Q: The target is an FeS cluster biogenesis domain-containing protein from Gammaproteobacteria, and the starting design is a 72-residue minibinder.

Target: MSLVVTAEAVDHLKSALERNSDAAAIRLGVKTSGCSGYAYVVDYAQRPTEADIQIEIDGLKILIDPISESLLAGTKVDLKIEGVNRTLCFDNPNVVSECGCGESFAVGASVPL

Starting design: HPPDDEIHEWEVRVRGRLPSGREVTIRIRVPRASRRRAREYAAFAIRLIRRQAGGPATIDLDVRMRRLPPLQ

How does the binder sit?

A: Its second strand pairs with a target strand, with backbone hydrogen bonds from binder Thr25, Arg27 and Arg29 to target Asp58, Glu56 and Gln54. In between, binder Ile26 and Ile28 rest on target Ile57 and Ile55. The binder's first helix covers the same isoleucines and the target's N-terminal segment. All structures and binding effects here are computed estimates that only experiments could confirm.

Q: With that design as the incumbent, is the binder mutant I28N/R37Y a downgrade?

A: Yes, a large predicted downgrade, with no reliable pose. Asparagine puts a polar amide where binder Ile28 meets the hydrophobic target Ile55, and tyrosine cannot reproduce the salt bridge from binder Arg37 to target Glu69. Either replacement could be responsible.

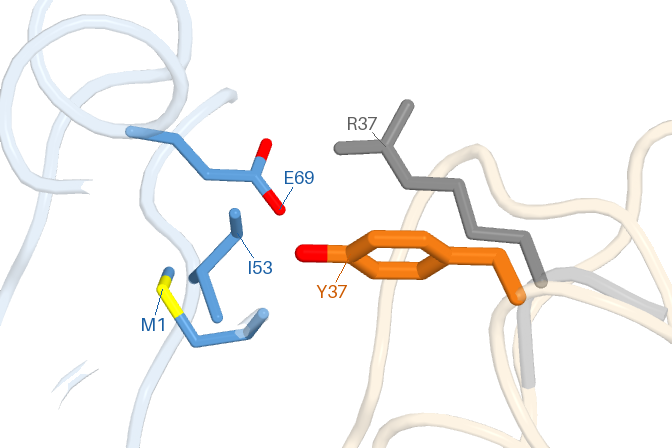
R37Y overlaid on the earlier pose near target Met1, Ile53 and Glu69, with the old side chain gray, the new one orange and target residues blue. Throughout, dashed lines are the polar contacts of just the one model drawn; the text counts only contacts that most of the models share.

Q: Evaluate R39L/A53L: better binder, worse binder, or equivalent?

A: Better, by prediction, and it becomes the incumbent. Both replacements lie in the binder's first helix. Position 39 has no lasting target contact before or after, while Leu53 just reaches target Ala7, which the shorter alanine does not. That hydrophobic touch may help, but the two effects cannot be separated.

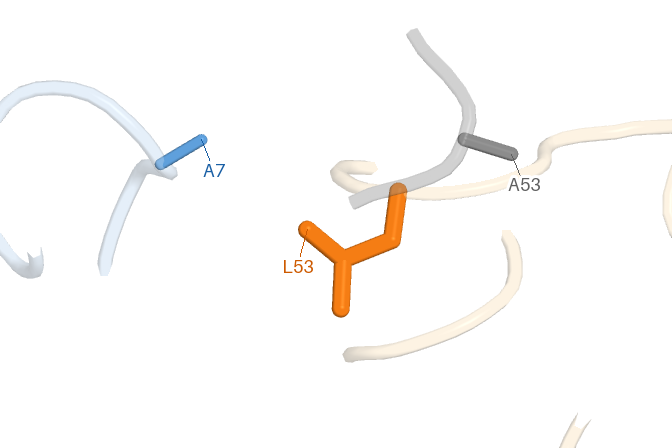
A53L beside target Ala7.

Q: Does E9R/L39R render the binder less effective?

A: No, it is predicted to bind more effectively and takes over, keeping Leu53 and restoring Arg39. Neither loop position 9 nor helix position 39 steadily engages the target in either form. Elsewhere, binder Leu71 gains contact with target Glu50. A more positive binder might suit this acidic region, though no direct contact shows it.

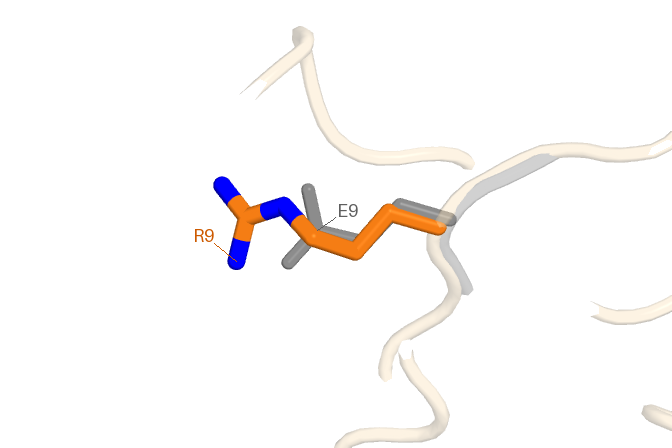
E9R, with no target residue close enough to draw.

Q: Should R27Y/R51L be considered a downgrade from the incumbent?

A: Yes, the predicted drop is steep. In the incumbent, Arg27 pairs through its backbone with target Glu56, and Arg51 lies against target Val4. The mutant trades both charges for more hydrophobic groups, but it cannot be placed with confidence, so contacts do not reveal the cause.

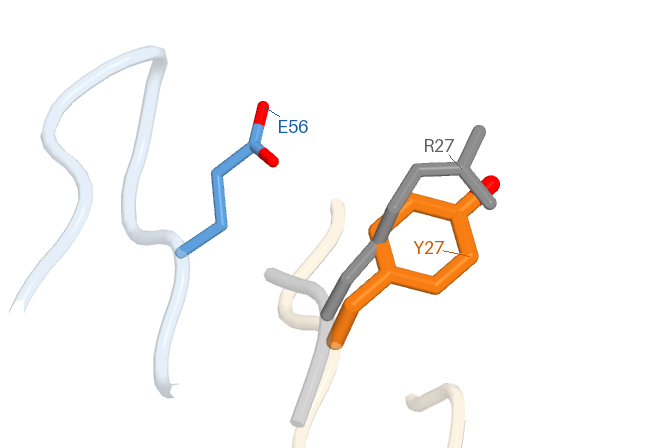
R27Y beside target Glu56.

Q: Is R27Y/I28Y better, worse, or equivalent?

A: Far worse, as modelled, and the pose shifts. Binder Tyr27 pairs with target Gln54 instead of Glu56, and Tyr28 meets target Ile53 instead of Ile55. Binder Thr25, Ile26 and Arg29 lose their strand interactions, while Glu23 bonds to target Asp58 and Arg9 forms a salt bridge with target Glu50. The strand has slipped by two residues, perhaps because the rings fit poorly in the original alignment.

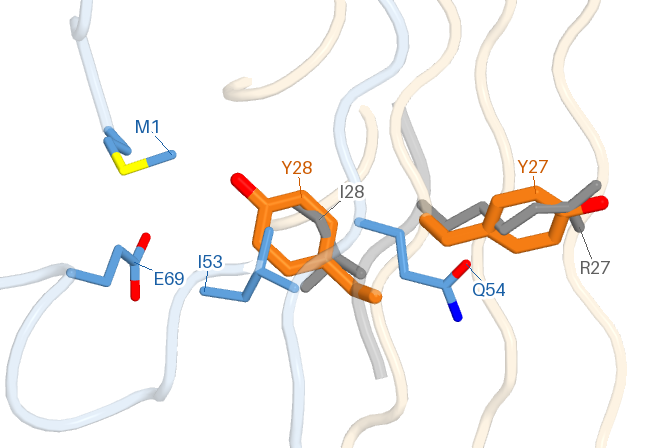
R27Y/I28Y with the old binder overlaid on the new pose, near target Met1, Ile53, Gln54 and Glu69.

Q: Does R27L/P31A make binding less effective?

A: Yes, much less in the prediction, which finds no convincing pose. Binder Pro31, in the loop after the pairing strand, nestles against target Ala51, Asp52 and Ile53. Alanine lacks its ring and rigidity, which may matter, although leucine at binder position 27, opposite target Glu56, could also contribute.

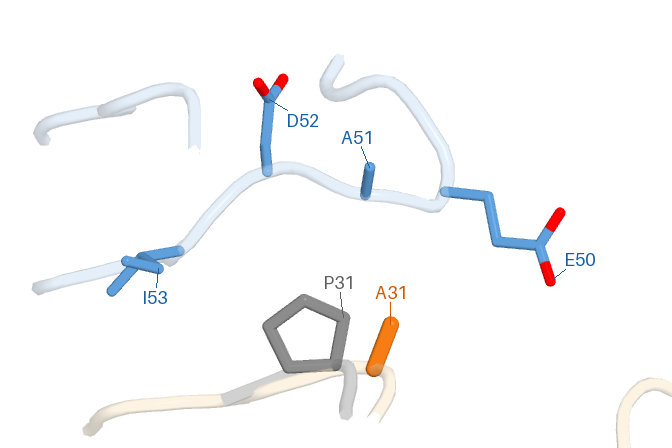
P31A near target Glu50, Ala51, Asp52 and Ile53.

Q: Is V24A a downgrade?

A: No, essentially a lateral move in predicted binding, so the incumbent stays. Valine and alanine at this strand position both just graze target Asp58, suggesting that valine's extra methyl groups add little.

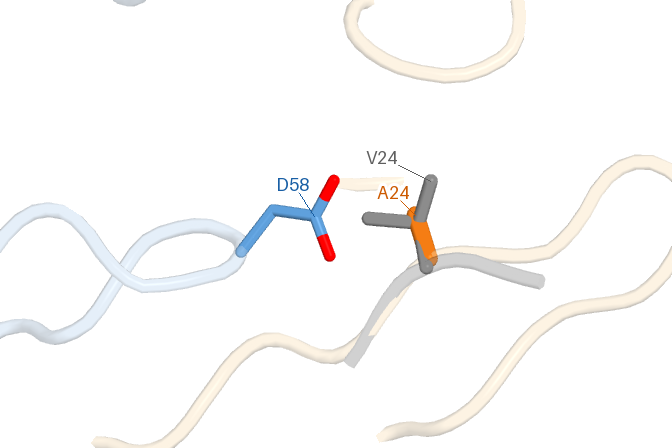
V24A beside target Asp58.

Q: Evaluate R22H/I28S: better, worse, or equivalent?

A: It is expected to bind far worse, and its placement is uncertain. The incumbent's strand uses Arg22 for a salt bridge to target Asp58 and Ile28 to cover target Ile55. Histidine is shorter than arginine and mostly neutral, while serine is small and polar, so both interactions plausibly suffer.

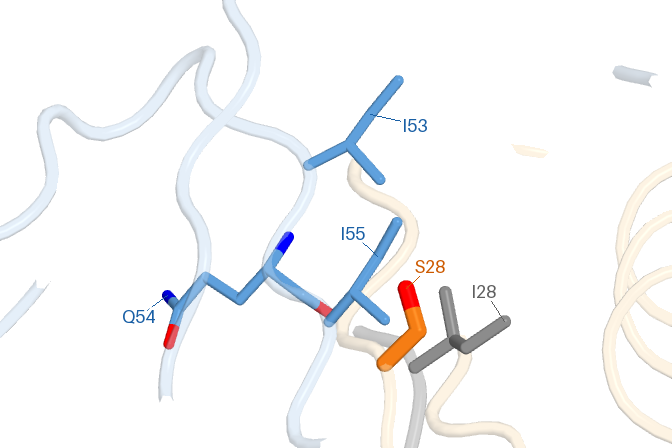
I28S overlaid on the earlier pose near target Ile53, Gln54 and Ile55.

Q: Does R37Y/Y41I render the binder less effective?

A: Yes, predicted binding falls sharply. On the binder helix, Tyr37 offers target Glu69 a hydrogen bond in place of a salt bridge. Binder Tyr41 lies against target Met1 and Ile53 and hydrogen-bonds to Glu69, whereas Ile41 holds none of these. Binder Phe44 picks up target Ser2, apparently too little to compensate.

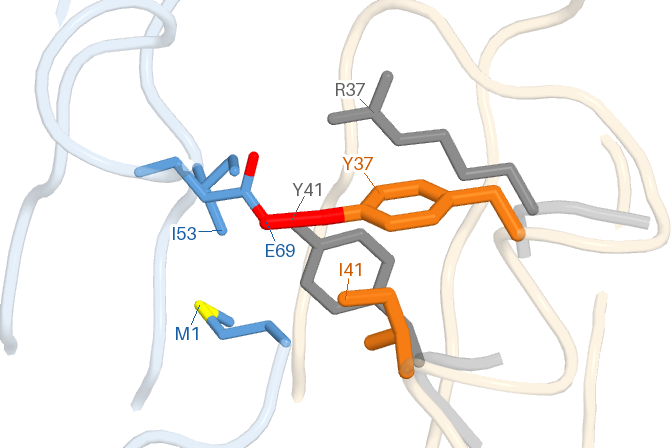
R37Y/Y41I near target Met1, Ile53 and Glu69.

Q: Would I26E/R51E count as a downgrade?

A: Yes, a severe one by prediction, leaving no dependable pose. Binder Ile26 on the strand contacts target Ile57, and binder Arg51 on the helix contacts target Val4. Each replacement brings a carboxylate toward a hydrophobic partner, and burying either charge could be costly.

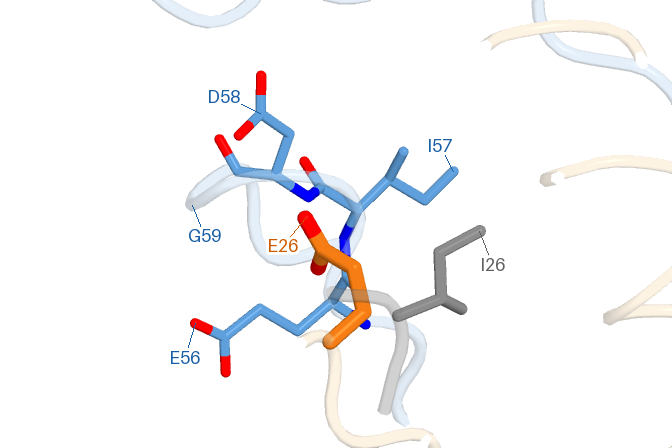
I26E overlaid on the earlier pose near target Glu56, Ile57, Asp58 and Gly59.

Q: And R51E alone: better, worse, or equivalent?

A: A better predicted binder, and the new incumbent. Binder Glu51 gives up arginine's contact with target Val4 and forms no stable substitute, so contacts do not explain the gain. The result does point to I26E as the damaging replacement in the previous mutant.

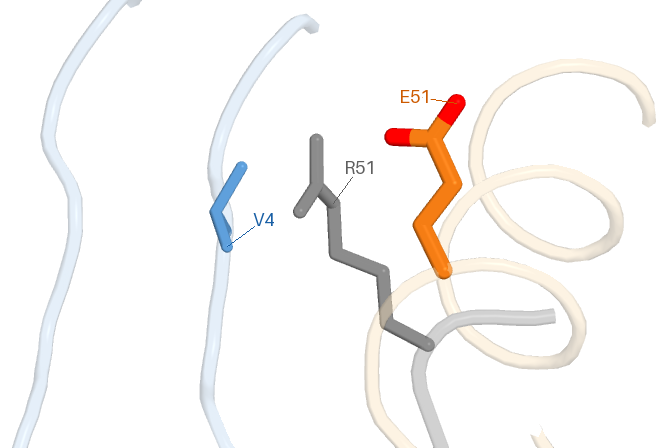
R51E beside target Val4.

Q: Does R27A/Q72I make the binder less effective?

A: Yes, far less, as computed. Binder Ala27 keeps the backbone bond to target Glu56, while at the binder's C-terminus Ile72 loses glutamine's faint touch on target Glu50. Binder Leu48 and Gln52 also part from target Val5 and Thr6, respectively. These modest changes do not clearly account for so large a drop.

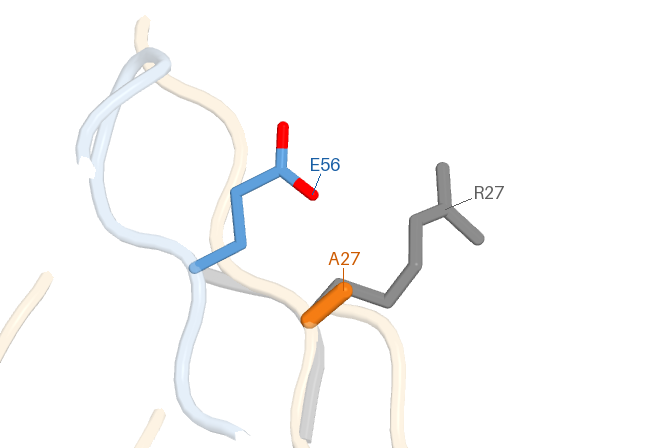
R27A beside target Glu56.

Q: Should R27A/Q52Y be considered a downgrade?

A: No, it is predicted to be a lateral move, and the incumbent remains. Binder Ala27 again pairs with target Glu56. On the helix, Gln52 contacts target Val4 and Thr6, but Tyr52 keeps only Val4. Binder Tyr41 gains packing against target Glu69, while Arg47 loses its bond to target Met1 and Leu48 leaves target Val5. Losing the Arg27 side chain thus appears tolerable in some combinations.

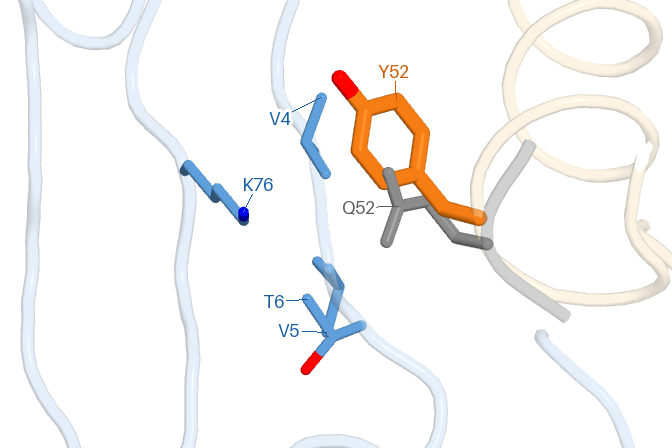
Q52Y near target Val4, Val5, Thr6 and Lys76.

Q: Evaluate I26R: better binder, worse binder, or equivalent?

A: Far worse in the prediction, with no trustworthy pose. This replacement isolates binder Ile26, the strand residue against target Ile57. A long, charged arginine probably cannot settle into that hydrophobic spot, which agrees with the result for glutamate.

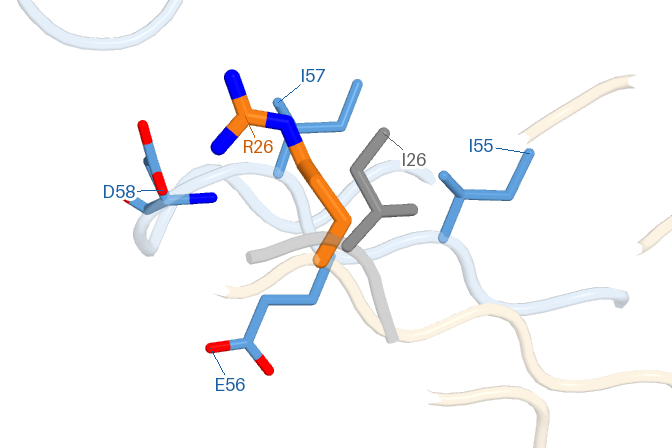
I26R overlaid on the earlier pose near target Ile55, Glu56, Ile57 and Asp58.

Q: Does F44N/P56A render binding less effective?

A: Yes, the expected loss is large. From the binder helix, Phe44 spans target Met1, Leu3 and Ile55. Asn44 bonds to the Met1 backbone and touches Met1 and Ser2, but abandons Leu3 and Ile55. Binder Arg47 also loses its bond to target Met1, and Leu48 its contact with target Val5. Lost hydrophobic cover is a likely cause, though removing binder Pro56 could alter its loop, even without steady target contact there.

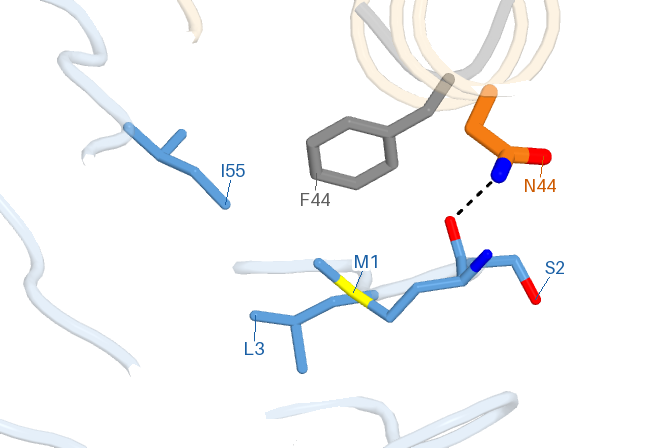
F44N near target Met1, Ser2, Leu3 and Ile55.

Q: Is V24A/G55H a downgrade from the incumbent?

A: No, a predicted upgrade, and both replacements carry forward. Binder Ala24 still brushes target Asp58, and loop residue His55, like the glycine, has no lasting target contact. Elsewhere, binder Glu51 settles against target Val4 and Thr6, and Tyr41 against target Glu69. Binder Arg22 loses its salt bridge to target Asp58, and Tyr41 and Leu48 release target Met1 and Val5. Since V24A alone is neutral in an earlier incumbent, His55 or the combination may act indirectly.

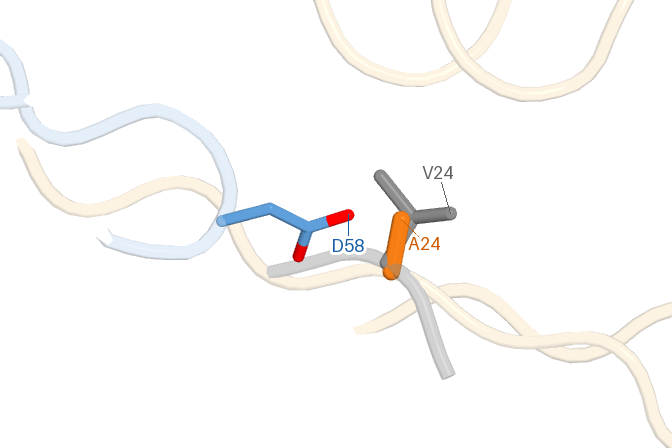
V24A next to target Asp58.

Q: Is R27V/I28L better, worse, or equivalent?

A: Equivalent, as modelled, so neither replacement is kept. Binder Val27 preserves the backbone bond to target Glu56, and Leu28 covers target Ile55 as isoleucine does. Valine suits strands and leucine matches isoleucine in size and hydrophobicity, which may explain the tolerance.

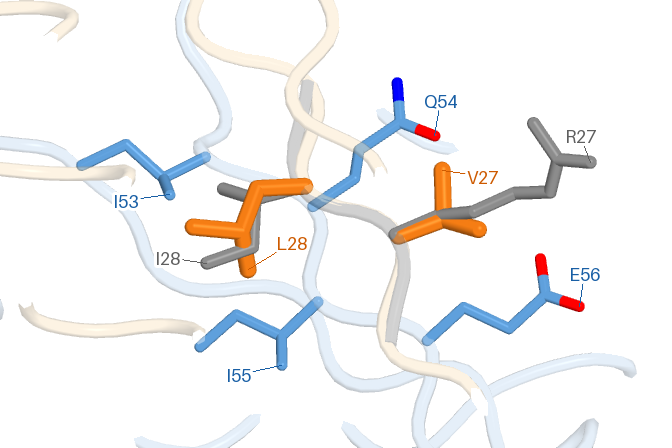
R27V/I28L near target Ile53, Gln54, Ile55 and Glu56.

Q: Does I26Y/Y41W make the binder less effective?

A: Yes, much less by prediction, and no clear pose emerges. Tyrosine may crowd the place where binder Ile26 meets target Ile57. Tryptophan is bulkier than binder Tyr41, which rests on target Ile53 and Glu69, and lacks its hydroxyl for bonding to Glu69. Either could upset the fit.

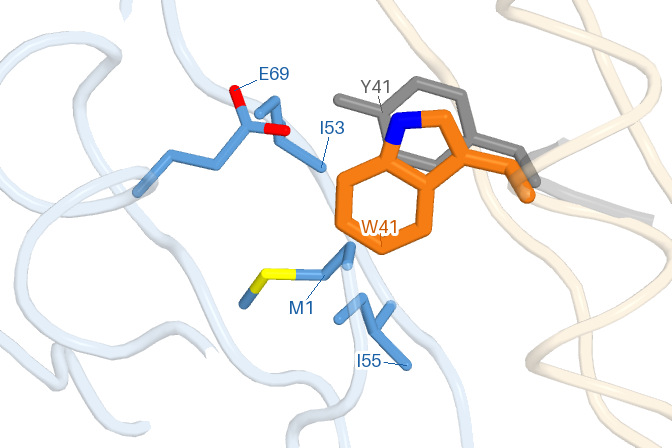
Y41W near target Met1, Ile53, Ile55 and Glu69.

Q: Should A24E/L48V be considered a downgrade?

A: Yes, a large computed downgrade, without a credible pose. Glutamate at binder position 24 could repel target Asp58, which alanine only skims. On the helix, valine may be too short to reach target Ile57 as binder Leu48 does. Their shares of the loss are unresolved.

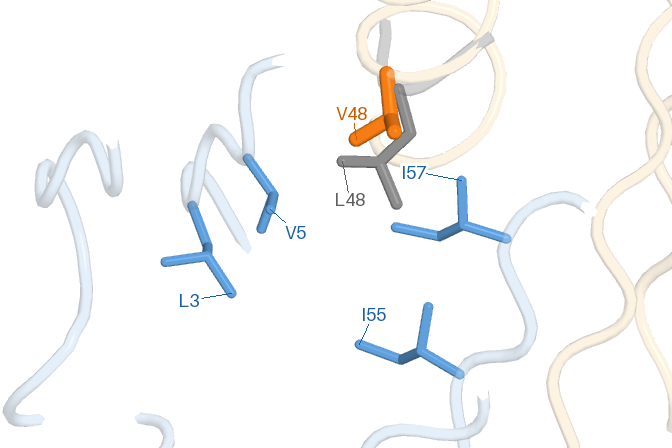
L48V overlaid on the earlier pose near target Leu3, Val5, Ile55 and Ile57.

Q: Which design ranks highest overall?

A: The incumbent carrying E9R/V24A/R51E/A53L/G55H. It is predicted to bind far better than the starting design, with a confidently modelled interface.

Its sequence: HPPDDEIHRWEVRVRGRLPSGREATIRIRVPRASRRRAREYAAFAIRLIREQLGHPATIDLDVRMRRLPPLQ

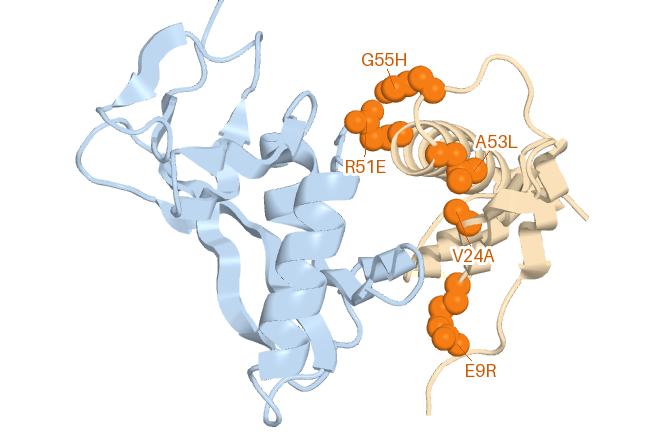
The final complex, with the target pale blue, the binder pale orange and side chains that differ from the start as orange spheres.

Q: What does this target want from a binder?

A: The predictions favor a strand whose positions 25, 27 and 29 pair with the backbone of target Asp58, Glu56 and Gln54, with aliphatic side chains between them: isoleucine at 26 for target Ile57, and isoleucine or leucine at 28 for target Ile55. Binder Pro31 follows, against target residues 51 to 53. Position 27 accepts alanine or valine in some combinations, but arginine is the safer choice.

On the binder helix, they favor a positive Arg37 and a hydrogen-bonding Tyr41 facing target Glu69, an aromatic Phe44 over target Met1, Leu3 and Ile55, and Leu48 reaching target Ile57. Glutamate is preferred to arginine at binder position 51, near target Val4 and Thr6.

They argue against charge at binder position 26 and, on the less certain evidence of paired replacements, against rings at 26 or 28, polar residues at 28 or 44, smaller ones at 31 or 48, and isoleucine or tryptophan at 41. The predicted gains come from replacements at the rim of the interface or away from it, with the central hydrophobic residues kept.